# Minibinder design against an Agaricomycetes fungal-type protein kinase domain-containing protein

A phenylalanine on a target loop, contacted by two helices of the starting binder, was the landmark of this site. The target was a fungal-type protein kinase domain-containing protein from Agaricomycetes, possibly just one domain of it, and the binder was a helical miniprotein of 68 residues. All structures and binding effects described here were predicted by computation, and none was measured in a laboratory.

Target sequence: MAEWPLHVTQSFNSAAASDPAGTDSSVLYGPYTRLLCNLFSFDGPYEVLPQYQIQGDSINVTTIFVIELQRRPVFWMEVNPSASFRFSSKRKEADSQMRKRVADMRVNLAIPVLHGVSAFGTRLCFYRYDARSQELTPHRILAHPTLVTEFAPTDNWNCDLLQADGAQRLKQVVEEVKEMCSQIQPLA

Starting binder: MKTTEEKLKEILKEISKLKTKKEIKKALVKYLKEYAEDQEIGDVLYFIYHILYIEGAKEAVKYAKKLL

In silico complex, binder last:
């Protein structure tokens, strides 16, 4: 079952109502913040860190989240507008961004497997980088050999966090992350 | 009975008097648990939490005062 606390599911419902066209991932900042703070309890040792940009007097947060333990990445999530999912170019760009993030984070890992999630709205693709083997799944989305990119696969994003299977899979991945983190030297 | 806006202003006033990251985080954790089902209060407090983490205690307090 997709068993989330009510305040999490209501936040996703409110975001969907506020942007029915699904073109603005910024409406997903609140829901995903609540989701991640539920999964990685914000009063515990984890830090949920949106990427951000400072523009003059304001801080512009994105829907790219890195979870850190002791300032080292242990999990990440990149959220894209749901409407972008239909475009192969957007799926290819999302895959490229996930792989760039792995390259940035792998130099400072505390745990042997870095898990991440690419989302379009609430539709999820699970990424897994094993530092021991240096294997990253899923396989890279390649440019079509005929210069047309309409064949970027859709089935990598194969579950939804608001459905039972997507919720269970996300919870299982997070529990795996926490188990690996529990094997690091405990803090005082 | 207090309105959502009245509750939020009381929280912001408390946060505005705090000085350290530890104090502000403790208040945010408390109120996010207490008002878990209030989306308006939650949105504000989660944003202050991220400012606290990104910029520090001074900027989090500055933002809280801006909303008062």
């Amino acid at each position: 079952m997709a068993e989330w606390p009510l305040h999490v599911t209501q936040s996703f419902n409110s975001a969907a109502a506020s942007d029915p066209a699904g073109t603005d991932s910024s409406v997903l900042y609140g829901p995903y913040t609540r989701l991640l703070c539920n999964l990685f309890s914000f009063d515990g040792p984890y830090e949920v860190l949106p990427q951000y940009q400072i523009q003059g007097d304001s801080i512009n947060v994105t829907t790219i989240f890195v979870i850190e333990l002791q300032r080292r990445p242990v999990f990440w999530m990149e959220v894209n507008p749901s409407a972008s999912f239909r475009f192969s170019s957007k799926r290819k760009e999302a895959d490229s961004q996930m792989r760039k993030r792995v390259a940035d984070m792998r130099v400072n890992l505390a745990i042997p497997v870095l898990h991440g999630v690419s989302a379009f709205g609430t539709r999820l693709c699970f990424y897994r980088y094993d530092a021991r083997s240096q294997e990253l799944t899923p396989h890279r989305i390649l440019a079509h050999p005929t210069l047309v990119t309409e064949f970027a696969p859709t089935d990598n994003w194969n579950c939804d966090l608001l459905q039972a299977d997507g919720a269970q899979r996300l919870k299982q991945v997070v529990e795996e992350v926490k188990e690996m983190c529990s094997q690091i030297q405990p803090l005082a | 009975m207090k309105t959502t806006e009245e509750k939020l202003k009381e929280i912001l006033k408390e946060i505005s008097k705090l000085k350290t990251k530890k104090e502000i985080k403790k208040a945010l954790v408390k109120y996010l648990k207490e008002y878990a089902e209030d989306q308006e209060i939650g949105d504000v407090l989660y944003f202050i939490y991220h400012i606290l983490y990104i910029e520090g205690a001074k900027e989090a307090v500055k933002y809280a005062k801006k909303l008062l």

Initially, binder helix 2 lay against the target loop bearing that phenylalanine, F42, and its acidic neighbour D43. Binder helix 3 ran across the target helix carrying Y29, T33, R34 and C37 and reached the strand around P50. Each mutant was made from the incumbent, the best design at the time, and compared with it. Replacements always refer to the binder.

Mutant 1. D38→N/H50→F. Loop residue D38 had no lasting target contact, while H50, on helix 3, hydrogen-bonded to target Y29 and lay against Y29, T33 and P50. The mutant looked like a far better binder in the prediction and became the incumbent. The pose shifted: F50 nestled among target Y29, P50, Y52, T63 and F65, N38 grazed target R34, and binder K25 formed a salt bridge with target E47. A nonpolar ring probably suited this largely aromatic pocket better than histidine, although the replacements were not tested separately.

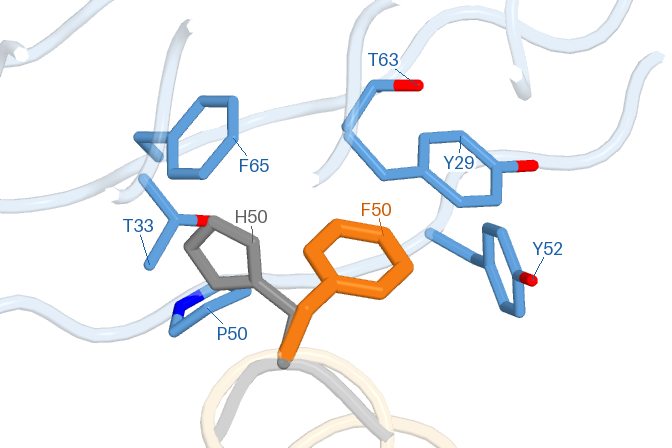
H50→F among target Y29, T33, P50, Y52, T63 and F65, with the old binder laid onto the new pose (old side chain gray, new one orange, target residues blue). Only one of the repeated predictions is pictured each time, with dashes for its possible hydrogen bonds; only those that persist from model to model count as bonds in the text.

Mutant 2. L32→G/F47→N. L32, on helix 2, rested on target F42, and F47, on helix 3, on target Y29. The pair was predicted to hurt binding severely and was dropped. G32 made no steady contact, and N47 hydrogen-bonded to the backbone of target G30 instead of covering Y29. That bond was probably poor compensation for the lost hydrophobic packing, and glycine also tends to destabilize helices.

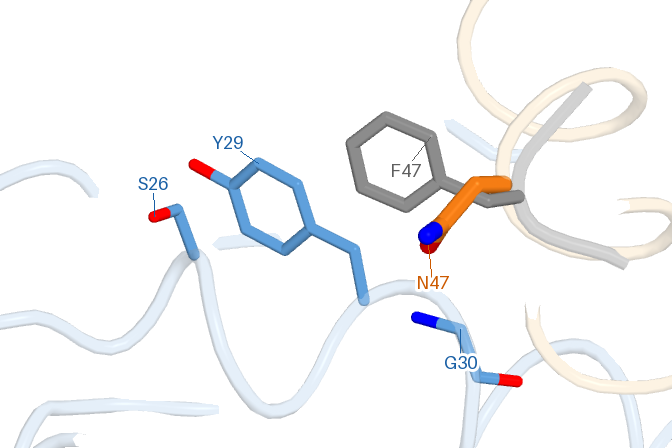
F47→N beside target S26, Y29 and G30.

Mutant 3. G42→W/F50→I. G42, on helix 3, only brushed target R34, and F50 occupied the aromatic pocket. Modelled association was disfavored relative to the incumbent, which stayed. In a shifted pose, W42 covered target T33, R34, C37 and F42, but I50 reached only target P50 and Y52. The emptier pocket, or displacement by the bulky tryptophan, may have outweighed the added contacts.

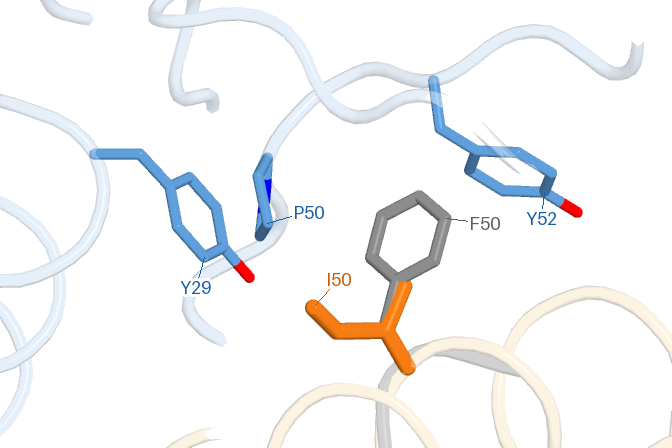
F50→I with target Y29, P50 and Y52, the old binder laid onto the new pose.

Mutant 4. E37→D/Y46→W. E37, in the loop before helix 3, touched target H7, and Y46, in that helix, lay across target T33, R34 and C37. The computation made this a much worse binder, and it was discarded. D37 still touched H7, and W46 extended to target G30 and F42. However, binder Y49 lost its contact with target P50 and its hydrogen bond to the V48 backbone, suggesting that the larger ring disturbed its neighbours.

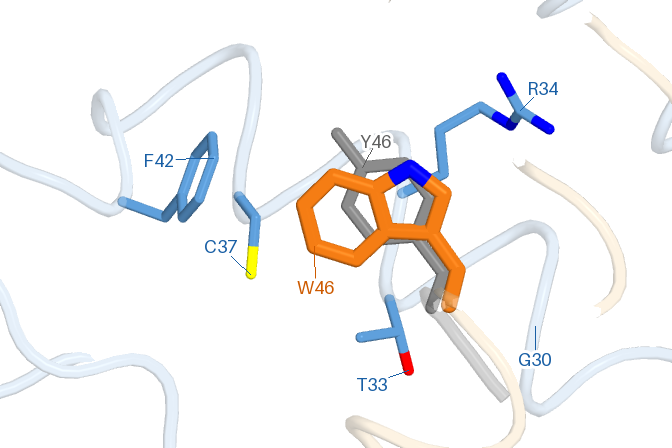
Y46→W against target G30, T33, R34, C37 and F42.

Mutant 5. V29→A/D43→Q. V29, on helix 2, touched target F42, and binder D43, on helix 3, formed a salt bridge with target R34. These replacements seemed to hurt predicted binding and were not kept. A29 still reached F42, but Q43 made only glancing contact with R34. Losing the charge pair was a plausible cause, though the smaller side chain at 29 could have contributed.

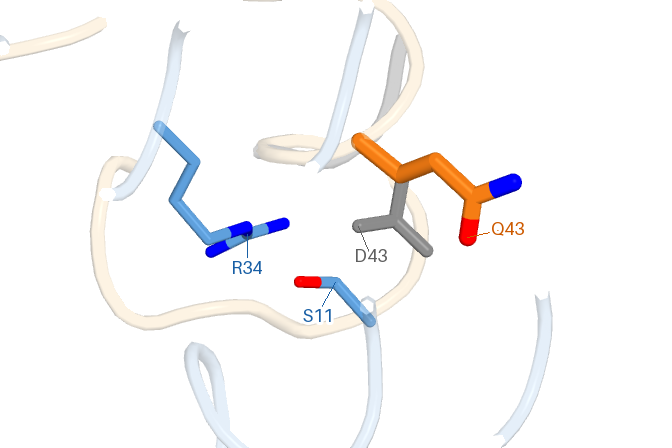
D43→Q near target S11 and R34.

Mutant 6. E37→N/L67→N. E37 lay against target H7, whereas L67, on helix 4, had no stable contact with the target. Predicted association was favored over the incumbent, and both replacements were carried forward. N37 stayed against H7, and N67 remained out of contact. Elsewhere, binder K33 formed a salt bridge with target D43, and binder Y49 exchanged target C37 for F42. These small rearrangements did not clearly explain the gain.

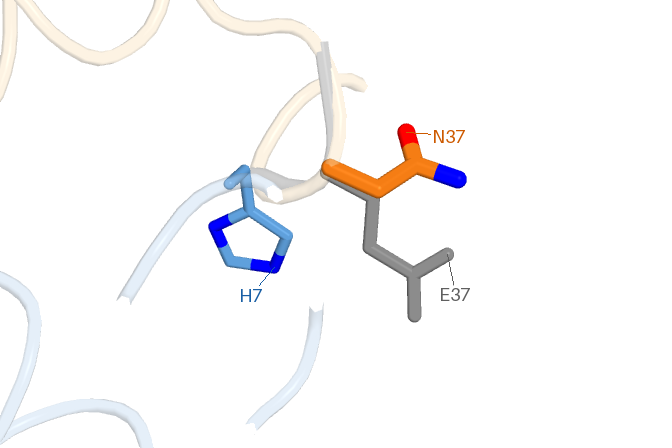
E37→N next to target H7.

Mutant 7. A36→W/Y53→W. The backbone of loop residue A36 hydrogen-bonded to target H7. Y53, on helix 3, hydrogen-bonded to target E47 and leaned on L49 and P50. The mutant looked far worse than the incumbent in the model and was set aside. W36 kept the backbone bond and added packing against H7, while W53 kept its packing but lost the bond to E47. The missing tyrosine hydroxyl may have mattered, as may the added bulk at either position.

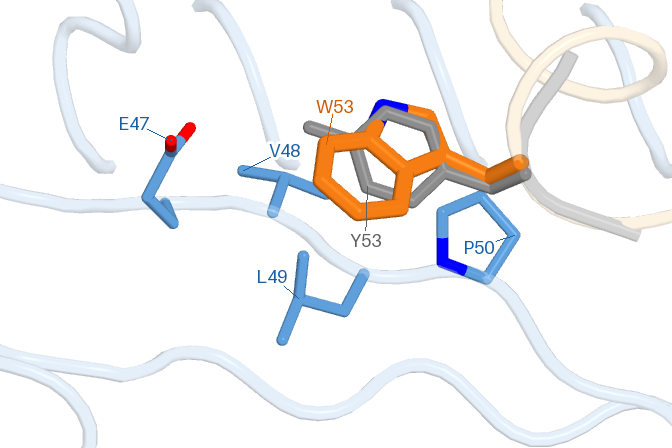
Y53→W along target E47, V48, L49 and P50.

Mutant 8. L32→W/D43→E. L32 sat against target F42, and binder D43 paired with target R34. The combination was computed to hurt binding badly, so the incumbent remained. No reliable bound arrangement emerged, leaving no new contacts to interpret. Glutamate preserved the charge, which made crowding by tryptophan beside F42 the more natural suspect, though an unproven one.

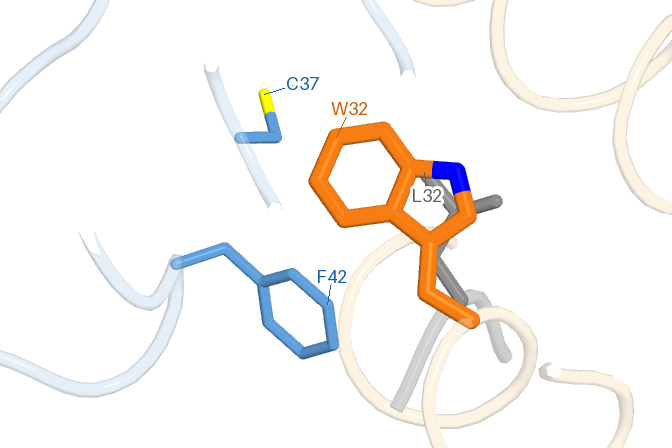
L32→W with target C37 and F42.

Mutant 9. K33→R/A36→P. K33, on helix 2, touched target F42 and formed a salt bridge with target D43, while the A36 backbone bonded to target H7. Association was predicted to be favored, and this mutant became the incumbent. R33 and P36 preserved those interactions, and binder Y46 gained contact with F42. Proline may have stiffened the loop in a useful shape, and arginine's flat, charged end may have suited adjacent aromatic and acidic residues. The contacts did not distinguish these possibilities.

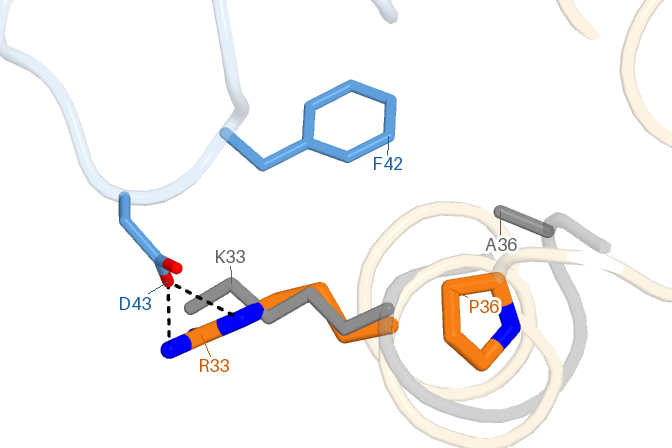
K33→R/A36→P with target F42 and D43.

Mutant 10. Y46→H/F50→I. Y46 spanned target T33, R34, C37 and F42, and F50 sat among target Y29, P50, Y52, T63 and F65. The result looked like a much poorer binder by prediction and was dropped. The model could not place it on the target with any confidence. Shrinking both central rings at once probably removed too much of the packing that positioned helix 3.

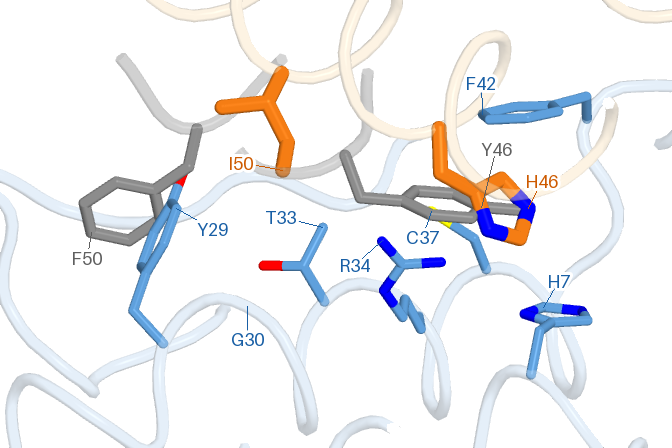
Y46→H/F50→I with target H7, Y29, G30, T33, R34, C37 and F42.

Mutant 11. L32→I/F47→M. L32 contacted target F42, and F47 contacted target Y29. The replacements seemed not to matter for computed binding, and the incumbent was retained. I32 and M47 kept the same partners, although binder Y46 lost touch with F42. Together with mutant 2, this suggested that these positions needed hydrophobic side chains of about the original size, and that 47 did not have to be aromatic.

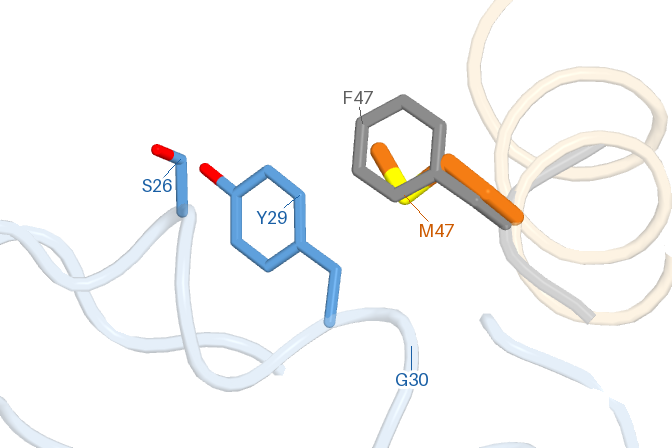
F47→M beside target S26, Y29 and G30.

Mutant 12. V29→A/F47→A. V29 leaned on target F42, and F47 on target Y29. Modelled association was strongly disfavored, and neither replacement was kept. A47 no longer held any target contact, and the binder shifted, putting A29 against target D43. Binder R33 left F42, and binder P36 and N37 lost their hydrogen bonds to target H7. Trimming hydrophobic side chains on both helices apparently let the binder slide.

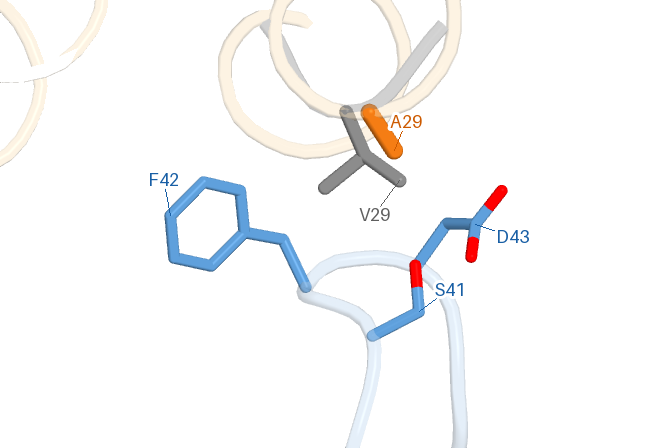
V29→A near target S41, F42 and D43, the old binder laid onto the new pose.

Mutant 13. P36→A/Y46→W. The P36 backbone bonded to target H7, and Y46 covered target T33, R34, C37 and F42. This was predicted to be a far worse binder and was discarded. A36 kept the backbone bond, and W46 again extended to target G30. As in mutant 4, binder Y49 lost its bond to target V48; binder N37 also lost its bond to H7. The repeat pointed to tryptophan fitting poorly at 46, although removing the proline may have added to the loss.

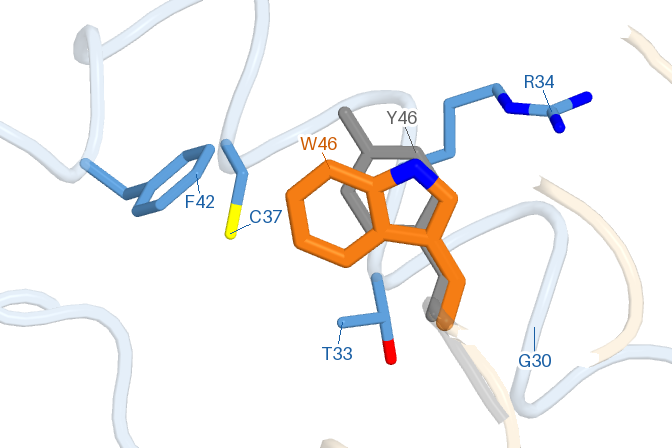
Y46→W among target G30, T33, R34, C37 and F42.

Mutant 14. F50→V/I54→V. F50 filled the aromatic pocket, and I54, one helical turn further on, lay along target P50, Q51 and Y52. The pair seemed to hurt binding greatly in the prediction, and the incumbent stood. V54 kept its partners, but V50 touched target Y29, T33 and P50 without reaching Y52, T63 or F65. Binder F47 also came away from Y29. Valine was probably too short for the pocket, consistent with the isoleucine mutants.

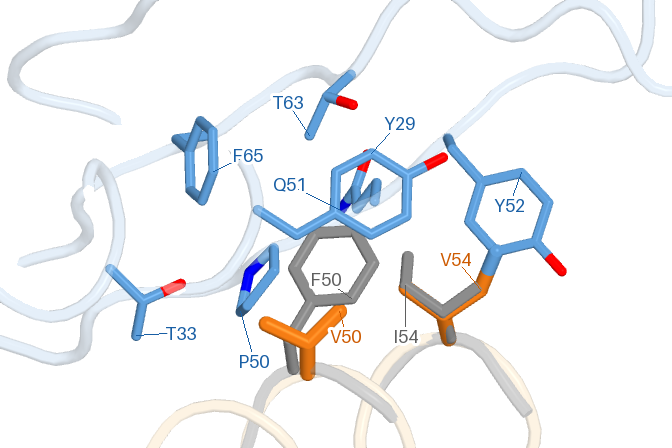
F50→V/I54→V with target Y29, T33, P50, Q51, Y52, T63 and F65.

Mutant 15. Q39→Y/D43→E. Q39, near the start of helix 3, touched target H7 and hydrogen-bonded to its backbone, while its own backbone bonded to target R34. Binder D43 formed the salt bridge with R34. Computed association was on par with the incumbent, which was kept. Y39 lay along target H7, Q10 and S11, bonded to S14 and retained the backbone link to R34. E43 preserved the salt bridge. Either acid thus appeared workable, adding to the suspicion of W32 in mutant 8.

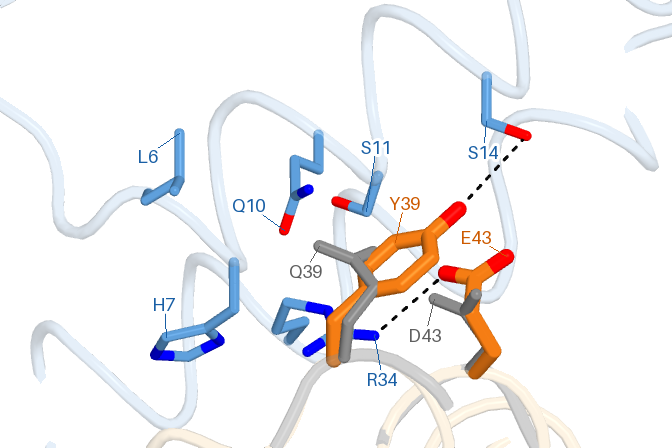
Q39→Y/D43→E with target L6, H7, Q10, S11, S14 and R34.

Mutant 16. Q39→G/I54→E. Q39 linked to target H7 and R34, and I54 rested on target P50, Q51 and Y52. In the model this looked like a much worse binder, and it was not carried forward. No dependable complex was obtained. Glycine removed a contacting side chain near one end of helix 3, and glutamate put a charge against target rings near the other, so either could have loosened it.

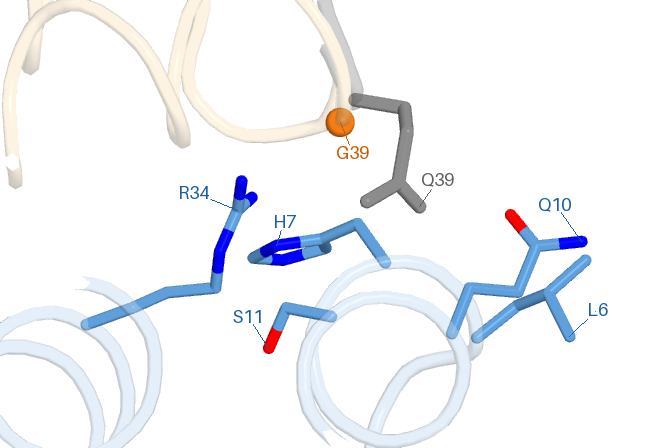
Q39→G near target L6, H7, Q10, S11 and R34, the mutant laid onto the earlier design's pose.

Mutant 17. N37→R/Y46→F. N37 touched and hydrogen-bonded to target H7, and Y46 lay over target T33, R34, C37 and F42. The replacements were predicted to hurt binding sharply and were dropped. R37 touched H7 without the hydrogen bond. F46 kept tyrosine's partners, but binder R33 and Y49 both left target F42. The lost bond, a positive charge near target R34 or the missing hydroxyl could each have contributed, and the contacts did not settle which.

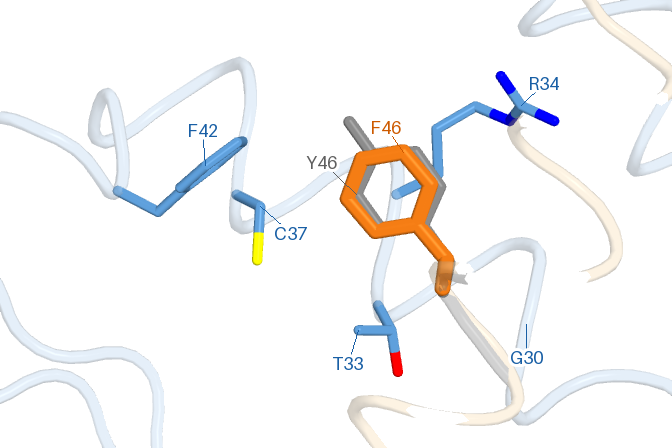
Y46→F against target G30, T33, R34, C37 and F42.

The best design overall was mutant 9, carrying K33→R/A36→P/E37→N/D38→N/H50→F/L67→N. It had a confidently modelled interface and was predicted to bind far better than the starting design.

Final binder: MKTTEEKLKEILKEISKLKTKKEIKKALVKYLREYPNNQEIGDVLYFIYFILYIEGAKEAVKYAKKNL

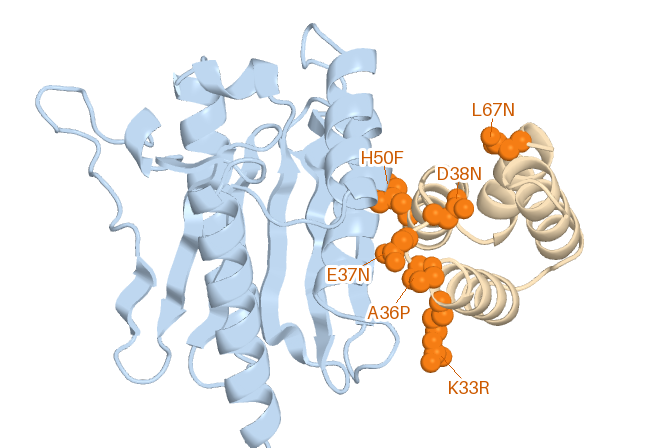
The whole final complex, with the target pale blue, the binder pale orange and side chains that differ from the start as orange spheres.

Replacements came in pairs, so the preferences at single positions remained inferences. The predictions favored an aromatic face on binder helix 3, above all phenylalanine at 50 in the pocket of target Y29, P50, Y52, T63 and F65. They also favored tyrosine at 46 over target T33, R34 and C37, and phenylalanine or methionine at 47 against target Y29. Binder Y49, Y53 and I54 covered the target strand, and an acid at binder position 43 paired with target R34.

On helix 2, the models favored valine at 29 and leucine or isoleucine at 32 against target F42, with basic residues at 25 and 33 facing target E47 and D43. Near target H7, they favored proline at 36, asparagine at 37 and glutamine or tyrosine at 39.

The predictions argued against small side chains at binder positions 32, 39, 47 and 50, removing the charge at 43, adding one at 54, and replacing Y46. Every mutant that introduced tryptophan was predicted to bind worse, even where it touched more of the target.